# Substitutions at the interface between an antibody Fv and a plasmid stabilization protein

The target is a bacterial plasmid stabilization protein: MSPRQIDVHPEAVAEARAAAQWYRERSALATDAFLAELDRAVERITENPEMYPRYVRGTRRYLLQRFPFYLVYREVSGKLEVVAIAHGRRKPGYWKRRIA

The starting Fv has a heavy chain (HC) and a light chain (LC), each numbered sequentially: VH: EVQLVESGGGVVQPGGSLRLSCAASGFTVGSYSMHWVRQAPGKGLEWVSVILNGSSNSYYADSVKGRFSISRDDSKNSLYLQMNSLRTEDTALYYCAKSLHGRYFLYLDGGFGMDVWGQGTTVTVSS VL: QSVLTQPPSASGTPGQRVTISCSGSSSNIGGNDVNWYQQLPGTAPKLLIYSNNKRPSGVPDRFSGSKSGTSASLAISGLQSEDEADYYCAALDGNFVLVFGGGTKLTVL

A model of the two together, with the target as the first chain:
Amino acid sequence: MSPRQIDVHPEAVAEARAAAQWYRERSALATDAFLAELDRAVERITENPEMYPRYVRGTRRYLLQRFPFYLVYREVSGKLEVVAIAHGRRKPGYWKRRIA
Amino acid sequence: EVQLVESGGGVVQPGGSLRLSCAASGFTVGSYSMHWVRQAPGKGLEWVSVILNGSSNSYYADSVKGRFSISRDDSKNSLYLQMNSLRTEDTALYYCAKSLHGRYFLYLDGGFGMDVWGQGTTVTVSS
Amino acid sequence: QSVLTQPPSASGTPGQRVTISCSGSSSNIGGNDVNWYQQLPGTAPKLLIYSNNKRPSGVPDRFSGSKSGTSASLAISGLQSEDEADYYCAALDGNFVLVFGGGTKLTVL
Repeated sequence: MSPRQIDVHPEAVAEARAAAQWYRERSALATDAFLAELDRAVERITENPEMYPRYVRGTRRYLLQRFPFYLVYREVSGKLEVVAIAHGRRKPGYWKRRIA
Repeated sequence: EVQLVESGGGVVQPGGSLRLSCAASGFTVGSYSMHWVRQAPGKGLEWVSVILNGSSNSYYADSVKGRFSISRDDSKNSLYLQMNSLRTEDTALYYCAKSLHGRYFLYLDGGFGMDVWGQGTTVTVSS
Repeated sequence: QSVLTQPPSASGTPGQRVTISCSGSSSNIGGNDVNWYQQLPGTAPKLLIYSNNKRPSGVPDRFSGSKSGTSASLAISGLQSEDEADYYCAALDGNFVLVFGGGTKLTVL
């Protein structure tokens, strides 16, 4: 079977990049660990996309273990999409316009 | 044993189209970010495009945006560059290259070195 | 004009240390890691340094990289005649594009 495809919304890519830059200013080890957990999250989502809790508007979310971020993702036309890489302090659902 | 071989270069008139291919062996093309980089005769390296591992996410240099399209076919273990509306300044040796790491978000940290390169295929755009 | 600025040439004699600079901005080197490539005449580029200062397997430790602010530097100690090549820095720039420096032709005298 072909691996499942996953796309990351451009604004979610920007969120991940901003967070990575914030960590880089403080610790290279934390930056590497943050990016590794994001990559692990994408891997786990693509392996079992239905395993993680449902969220709003047909999405699901995956919480990182060691960082205060979660991935909001959905499936559209057989393809997975990460809609947001959100800091836990952000207002829930701030990303809703990315899927409208 | 890891190898990339480009093909599909040639001579084409301005405004024409050409499709480049890059055949990979020794690794799975879908597991890495894959790049096109070009070098005009006697000039430096110019990055053209990337397609990220495990996704259809792609990015382009401003000089080619809207004219070029990067893609891959996992069943053929191959990378492609569709070049439309070609201009004389697109004349170059075109390389395909593989990222060092197969991680999606590590690209965002700029840790993606391109560790395997092909030998290139020549594109000449002239009347 | 390249987004990343390198001197167009550099030179040294065997055994010397040579430094090649790469100057950028906050939108590229200031926020992203720098990679370096060596290109021998008539060949494809070879990855020399990644993540600012890391060497791939097979690259000797006389090649070293560093980054400070919006600038990066490649140092070659114990210069050898086979080091004569073109050297390019590269980094991500804004909007997730990769940019190269204009290249530095290193001559070993």

All structures and outcomes below are computed predictions, and none is a laboratory measurement.

## The light-chain loops and the tip of CDR-H3

In silico, LC Asn32Asp should lower affinity relative to the starting design, which serves as the reference until a mutant improves on it. LC Asn32, in CDR-L1, hydrogen-bonds to target Arg17. Aspartate might seem a natural partner for arginine, but the mutant cannot be placed reliably on the target, so its contacts offer no explanation.

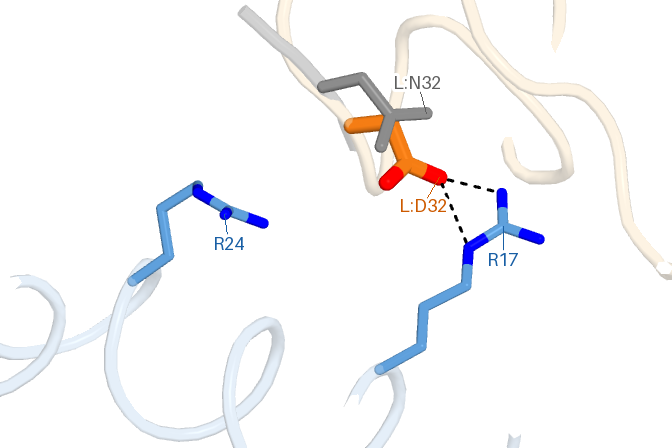
LC Asn32Asp, with the old side chain in gray, the new one in orange and target Arg17 and Arg24 in blue. Only one of the repeated predictions is pictured each time, with dashes for its possible hydrogen bonds; the text counts only contacts that most of the models share.

HC Phe105Pro is predicted to underperform the reference. This CDR-H3 phenylalanine lies among target Val8, Ala16, Leu38, Asp39, Val42 and Ile85, and its backbone hydrogen-bonds to Asp39. The mutant has no dependable pose. Proline removes both the ring and the backbone NH, so it plausibly disturbs packing and hydrogen bonding together.

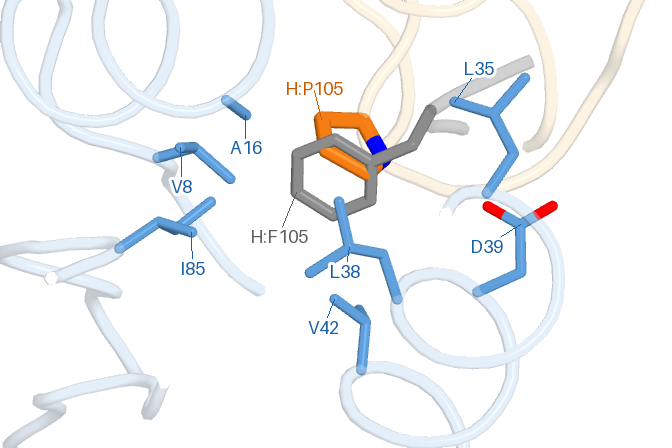
HC Phe105Pro with target Val8, Ala16, Leu35, Leu38, Asp39, Val42 and Ile85.

The LC Leu92Trp mutant is expected to lose affinity. The CDR-L3 leucine only grazes target Arg17, and with tryptophan no convincing complex emerges. The indole may be too bulky for its surroundings.

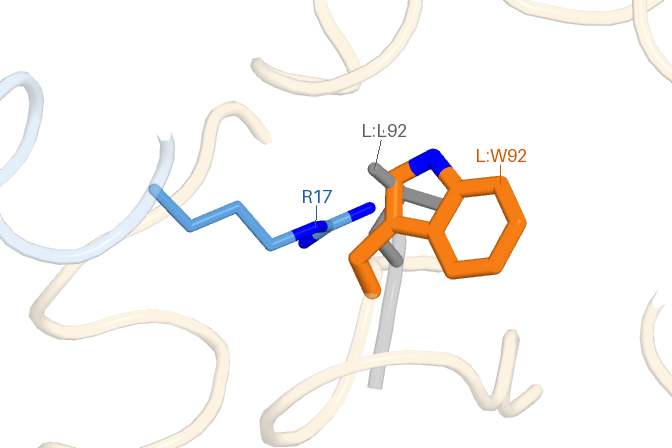
LC Leu92Trp beside target Arg17.

By computation, HC Ser55Trp + HC Arg103Gly + HC Phe105Tyr should weaken binding. In the reference, HC Ser55 of CDR-H2 rests against target Asp7, HC Arg103 against target Asp39, and HC Phe105 in its largely nonpolar pocket. Burying a tyrosine hydroxyl there could be costly, but the mutant's placement is uncertain and no substitution can be blamed individually.

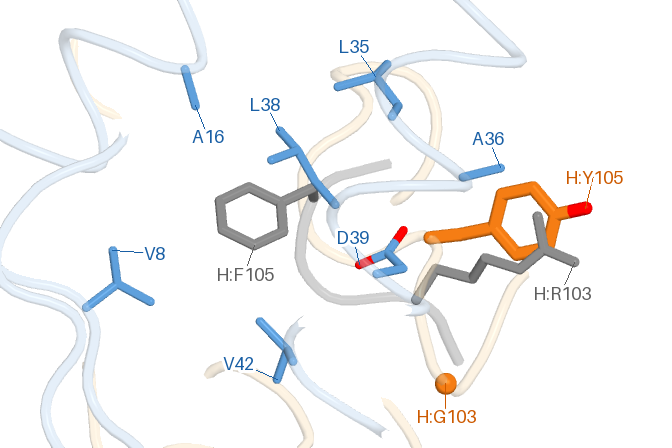
HC Phe105Tyr and HC Arg103Gly laid onto the earlier design's pose, with target residues including Val8, Leu38, Asp39 and Val42.

HC Ser56Lys + HC Asn57Tyr + HC Phe105Asn is predicted to roughly match the reference, which is retained. In a shifted pose, HC Lys56 loses the serine's hydrogen bonds to target Asp7, and HC Asn105 keeps only the backbone bond to target Asp39. HC Tyr57 trades a bond to the target Val8 backbone for contact with target His9 and Pro10 and a bond to Glu81. HC Tyr107 also reaches target Val8 and Val13, so new contacts may offset the missing phenyl ring.

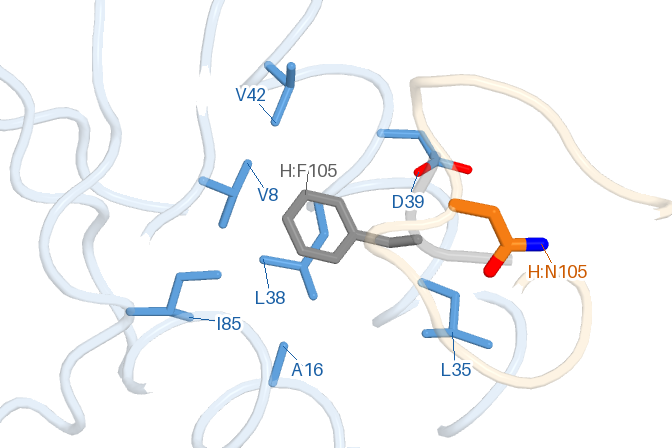
HC Phe105Asn with target residues including Val8, Ala16, Asp39 and Ile85.

The HC Asn57Phe + LC Ser27Pro + LC Asp33Glu mutant is expected to bind more weakly. Phenylalanine cannot reproduce the asparagine's hydrogen bond to the target Val8 backbone, while the original CDR-L1 residues merely brush target Arg17 and Arg24, respectively. Without a trustworthy pose, the cause remains open.

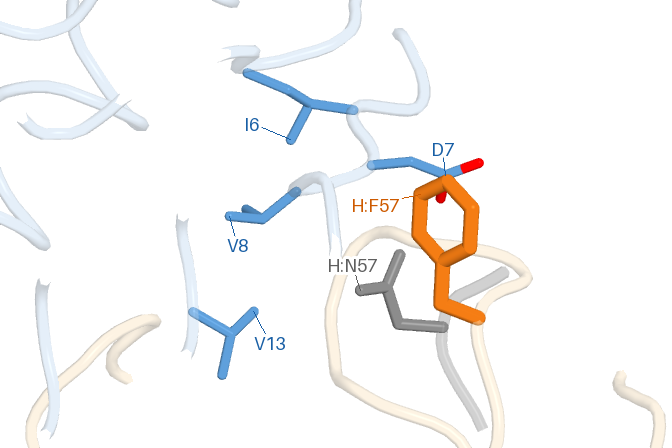
HC Asn57Phe laid onto the earlier design's pose, with target Ile6, Asp7, Val8 and Val13.

## The target arginines and the interface rim

In silico, LC Asp33Tyr should raise affinity greatly, and this mutant becomes the reference. Whereas the aspartate scarcely reaches target Arg24, the tyrosine hydrogen-bonds to it, suggesting that a long, rigid side chain serves better here than a negative charge. The pose also moves: HC Asn57 gains a bond to the target Ile6 backbone, while HC Gly54 and Ser56 lose theirs to target Ile6 and Asp7.

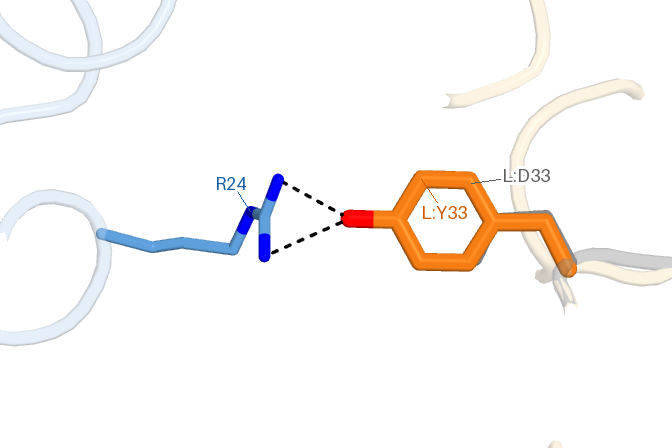
LC Asp33Tyr and target Arg24, with the old binder laid onto the new pose.

HC Ser56Thr + LC Gly94Asp is predicted to fall far below the reference. HC Ser56 now only skims target Gln5, whereas threonine hydrogen-bonds to target Asp7. LC Asp94, in CDR-L3, forms a salt bridge with target Arg17 where glycine has no lasting contact. These apparent gains accompany a shift that separates HC Asn57 from target Ile6 and HC Leu106 from target Ala36, although the contacts do not readily explain so large a decline.

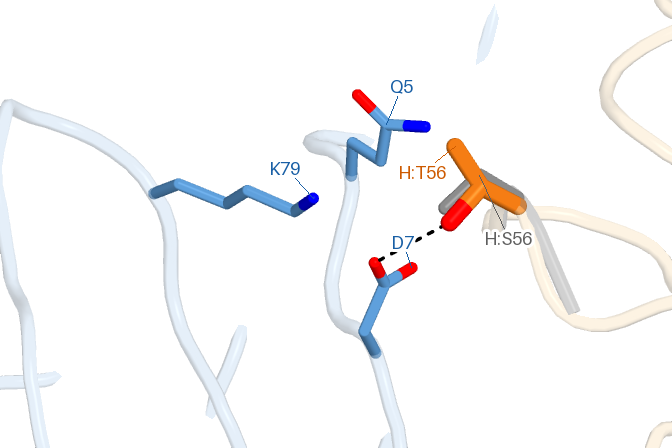
HC Ser56Thr and target Gln5, Asp7 and Lys79, with the old binder laid onto the new pose.

The HC Arg103Gly + LC Gly31Ser + LC Gly94Asp mutant is expected to gain affinity, and all three substitutions are carried forward. HC Gly103 gives up the arginine's contacts with target Glu43 and Thr46 and hardly meets Asp39. LC Ser31 loses the glycine's backbone bond to target Arg17, and LC Asp94 finds no stable partner. Although HC Ser56 gains a bond to the target Pro3 backbone, the improvement is largely unexplained.

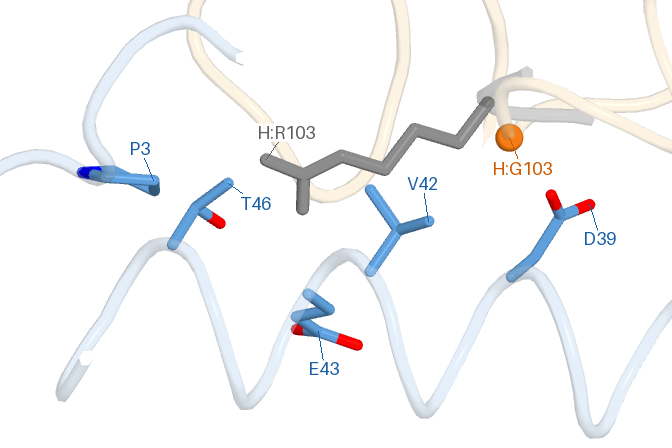
HC Arg103Gly with target Pro3, Asp39, Val42, Glu43 and Thr46.

As modelled, HC Tyr104Phe + HC Leu106Met + LC Asn32Ser should lower affinity sharply. Both CDR-H3 positions keep their backbone bonds to target Asp39; HC Phe104 adds contact with target Val13, while HC Met106 loses target Ala36. LC Ser32 lacks the asparagine's bond to target Arg17. The pose changes too, with CDR-H2 leaving target Pro3 and engaging Asp7, so the penalty may reflect the overall rearrangement.

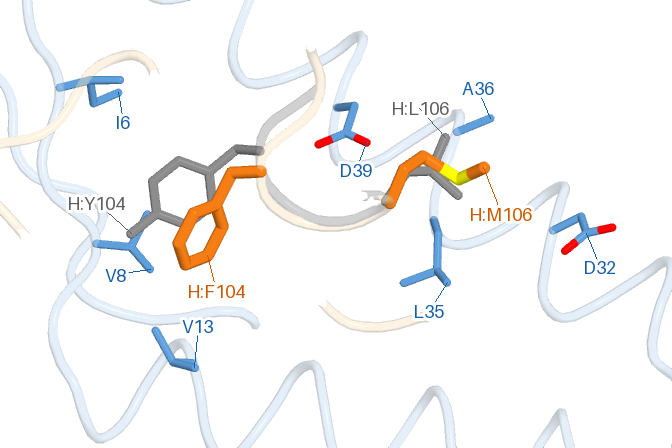
HC Leu106Met and HC Tyr104Phe with target residues including Val8, Val13, Leu35, Ala36 and Asp39.

## CDR-H3 against the target helices

HC Leu106Lys + HC Asp109Leu is predicted to outperform the reference and replaces it. HC Lys106 releases target Leu35 but retains Ala36 and the backbone bond to Asp39. HC Leu109 exchanges a salt bridge with target Arg24 for a backbone hydrogen bond, and extends its packing from target Leu35 to Ala16 and Arg17. LC Tyr33 and Phe96 settle against target Arg24 and Val13, respectively, while LC Asn32 loses its bond to target Arg17. Broader nonpolar contact probably helps, though neither substitution is tested alone.

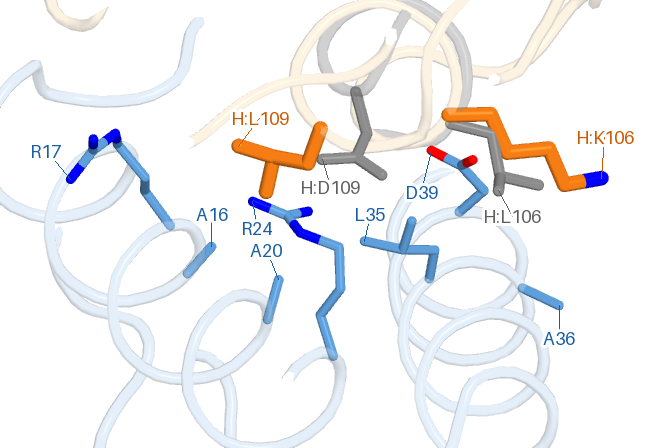
HC Asp109Leu and HC Leu106Lys with target Ala16, Arg17, Ala20, Arg24, Leu35, Ala36 and Asp39.

The HC Phe105Tyr mutant is expected to lose a great deal of affinity. The backbone bond to target Asp39 survives, but the ring no longer contacts target Val8 or Val42. Because the only addition is a hydroxyl, the pocket appears to accommodate a longer, polar-tipped ring poorly.

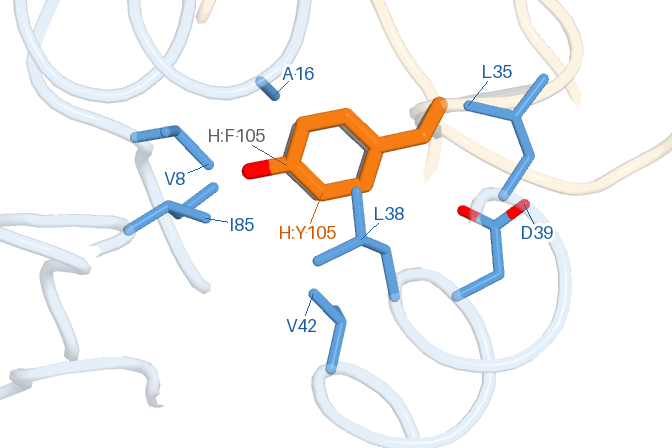
HC Phe105Tyr with target residues including Val8, Leu38, Asp39 and Val42.

In silico, HC Phe105Leu should also reduce affinity severely. Leucine retains target Val8, Leu38 and Val42 but misses Ala16 and Ile85, and in the shifted pose HC Lys106 loses its backbone bond to target Asp39. Hydrophobicity alone seems insufficient, as the smaller, branched side chain does not span the pocket.

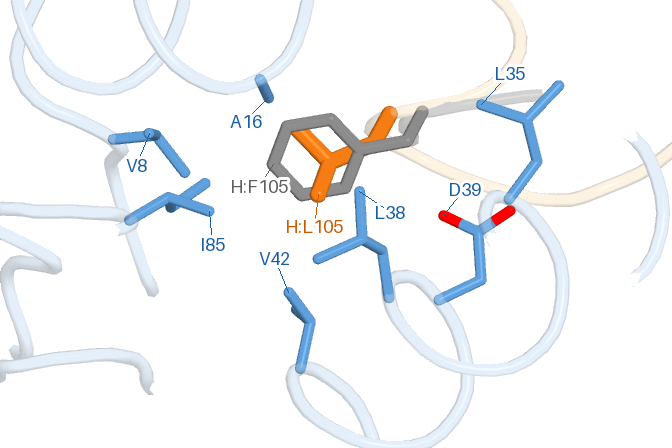
HC Phe105Leu with target residues including Ala16, Leu38, Val42 and Ile85.

## CDR-H2 along the target strands

HC Ser56Thr + HC Ser58Thr + HC Ser99Asp is predicted to underperform the reference. In the current reference, HC Ser56 hydrogen-bonds to target Asp7 through both backbone and side chain; threonine instead leans on target Gln5. HC positions 58 and 99 make no persistent target contact before or after. The lost bonds may be responsible, as may indirect effects on loop shape.

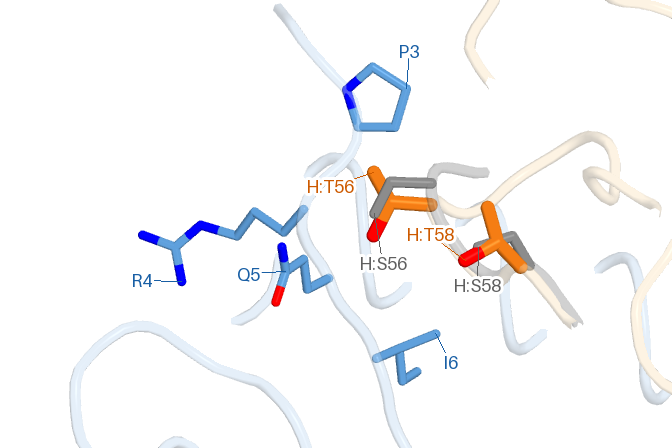
HC Ser56Thr and HC Ser58Thr near target Pro3, Arg4, Gln5 and Ile6, with the old binder laid onto the new pose.

The HC Ser56Thr + HC Gly102Lys + LC Asn32Asp mutant is expected to keep about the same affinity and is not adopted. Here HC Thr56 preserves the bonds to target Asp7 and adds one to Lys79. HC Lys102, like the glycine, does not engage the target, while LC Asp32 comes just within reach of target Arg24 and LC Ser31 gains a bond to target Arg17. The extra polar contacts bring no evident net benefit.

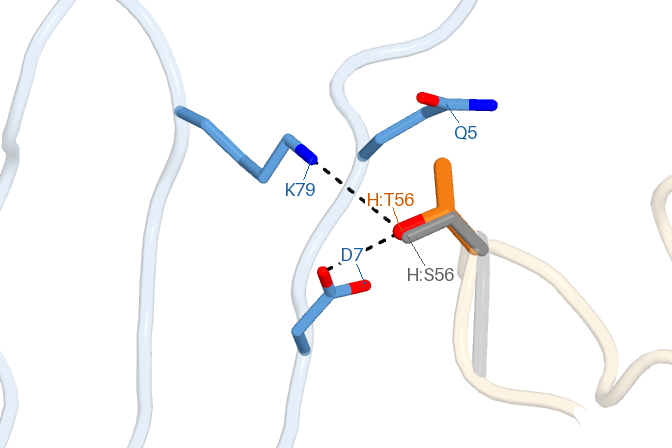
HC Ser56Thr with target Gln5, Asp7 and Lys79.

By computation, HC Ser55Lys + HC Tyr59Ser + HC Gly110Glu should weaken binding greatly. HC Lys55 forfeits the serine's hydrogen bonds to target Asp7 and the Ile6 backbone, and HC Ser59 loses a marginal contact with target Val13. HC Glu110 and Lys106 gain salt bridges with target Arg24 and Asp32, respectively, and both meet Leu35. However, LC Tyr33 and Phe96 lose their packing against target Arg24 and Val13. The new ion pairs apparently cannot repay these losses.

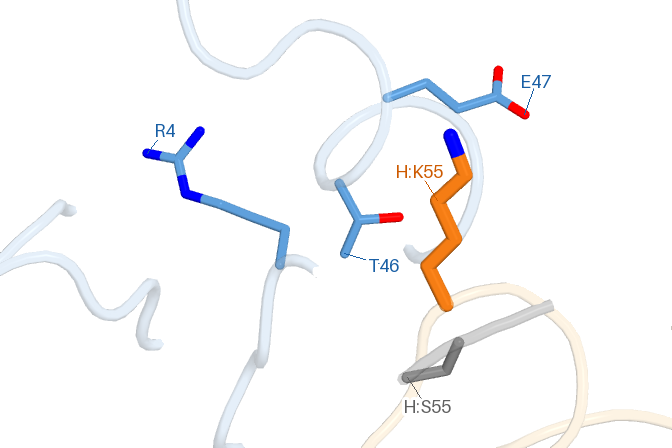
HC Ser55Lys and target Arg4, Thr46 and Glu47, with the old binder laid onto the new pose.

HC Ser56Asp + HC Tyr104Met + LC Asn32Asp is predicted to outperform the reference and is adopted. HC Asp56 keeps the backbone bond to target Asp7 and forms a salt bridge with target Lys79, which may outweigh repulsion from Asp7. HC Met104 loses contact with target Val8 but keeps its backbone bond to Asp39. LC Asp32 lightly touches target Arg24, and LC Ser31 bonds to target Arg17. LC Asn32Asp, unfavorable in the starting design, may be tolerated now because the asparagine's bond to that arginine is already gone.

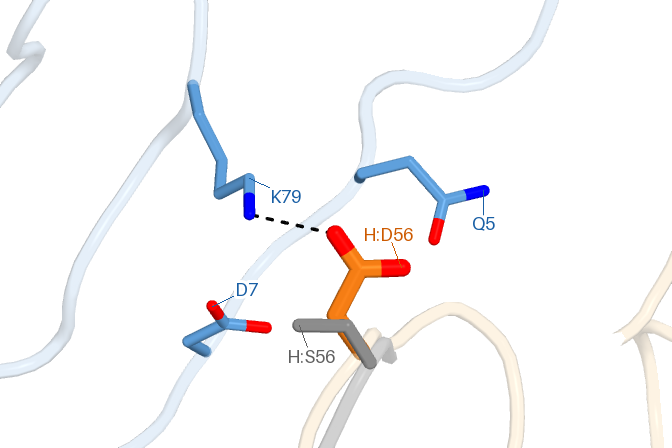
HC Ser56Asp with target Gln5, Asp7 and Lys79.

## The interface as a whole

This last mutant is the best design overall: VH: EVQLVESGGGVVQPGGSLRLSCAASGFTVGSYSMHWVRQAPGKGLEWVSVILNGSDNSYYADSVKGRFSISRDDSKNSLYLQMNSLRTEDTALYYCAKSLHGGMFKYLLGGFGMDVWGQGTTVTVSS VL: QSVLTQPPSASGTPGQRVTISCSGSSSNIGSDYVNWYQQLPGTAPKLLIYSNNKRPSGVPDRFSGSKSGTSASLAISGLQSEDEADYYCAALDDNFVLVFGGGTKLTVL

It carries HC Ser56Asp + Arg103Gly + Tyr104Met + Leu106Lys + Asp109Leu and LC Gly31Ser + Asn32Asp + Asp33Tyr + Gly94Asp. Its interface is modelled with confidence, and its predicted binding is far better than that of the starting design.

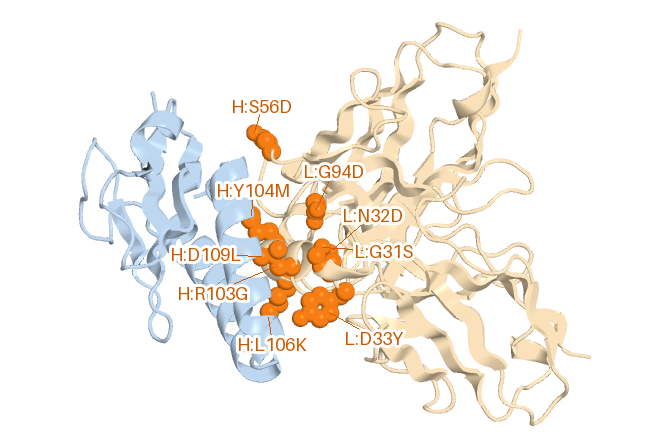
The final complex, with the target in pale blue, the binder in pale orange and side chains that differ from the start as orange spheres.

At the center of the interface, the predictions favor phenylalanine at HC 105, spanning target Val8, Ala16, Leu38, Val42 and Ile85. The backbone of HC 104 to 106 holds target Asp39, with some latitude in the two flanking side chains. Leucine at HC 109, introduced together with HC Lys106, extends the packing across target Ala16, Arg17, Ala20 and Leu35.

Around this core, they favor tyrosine at LC 33 against target Arg24, the only gain traced to a single substitution. Target Arg17 is met by polar LC Ser31, acidic LC Asp94 and aromatic LC Phe96. Small or polar residues at HC 54 to 57 hydrogen-bond along target Gln5 to Val8, with aspartate at HC 56 reaching target Lys79.

The predictions argue against proline, tyrosine or leucine at HC 105 and tryptophan at LC 92. Bulky residues at HC 55 are also suspect, though seen only in combinations. Added salt bridges and hydrogen bonds do not reliably improve predicted affinity, so each is best weighed against the packing it may displace.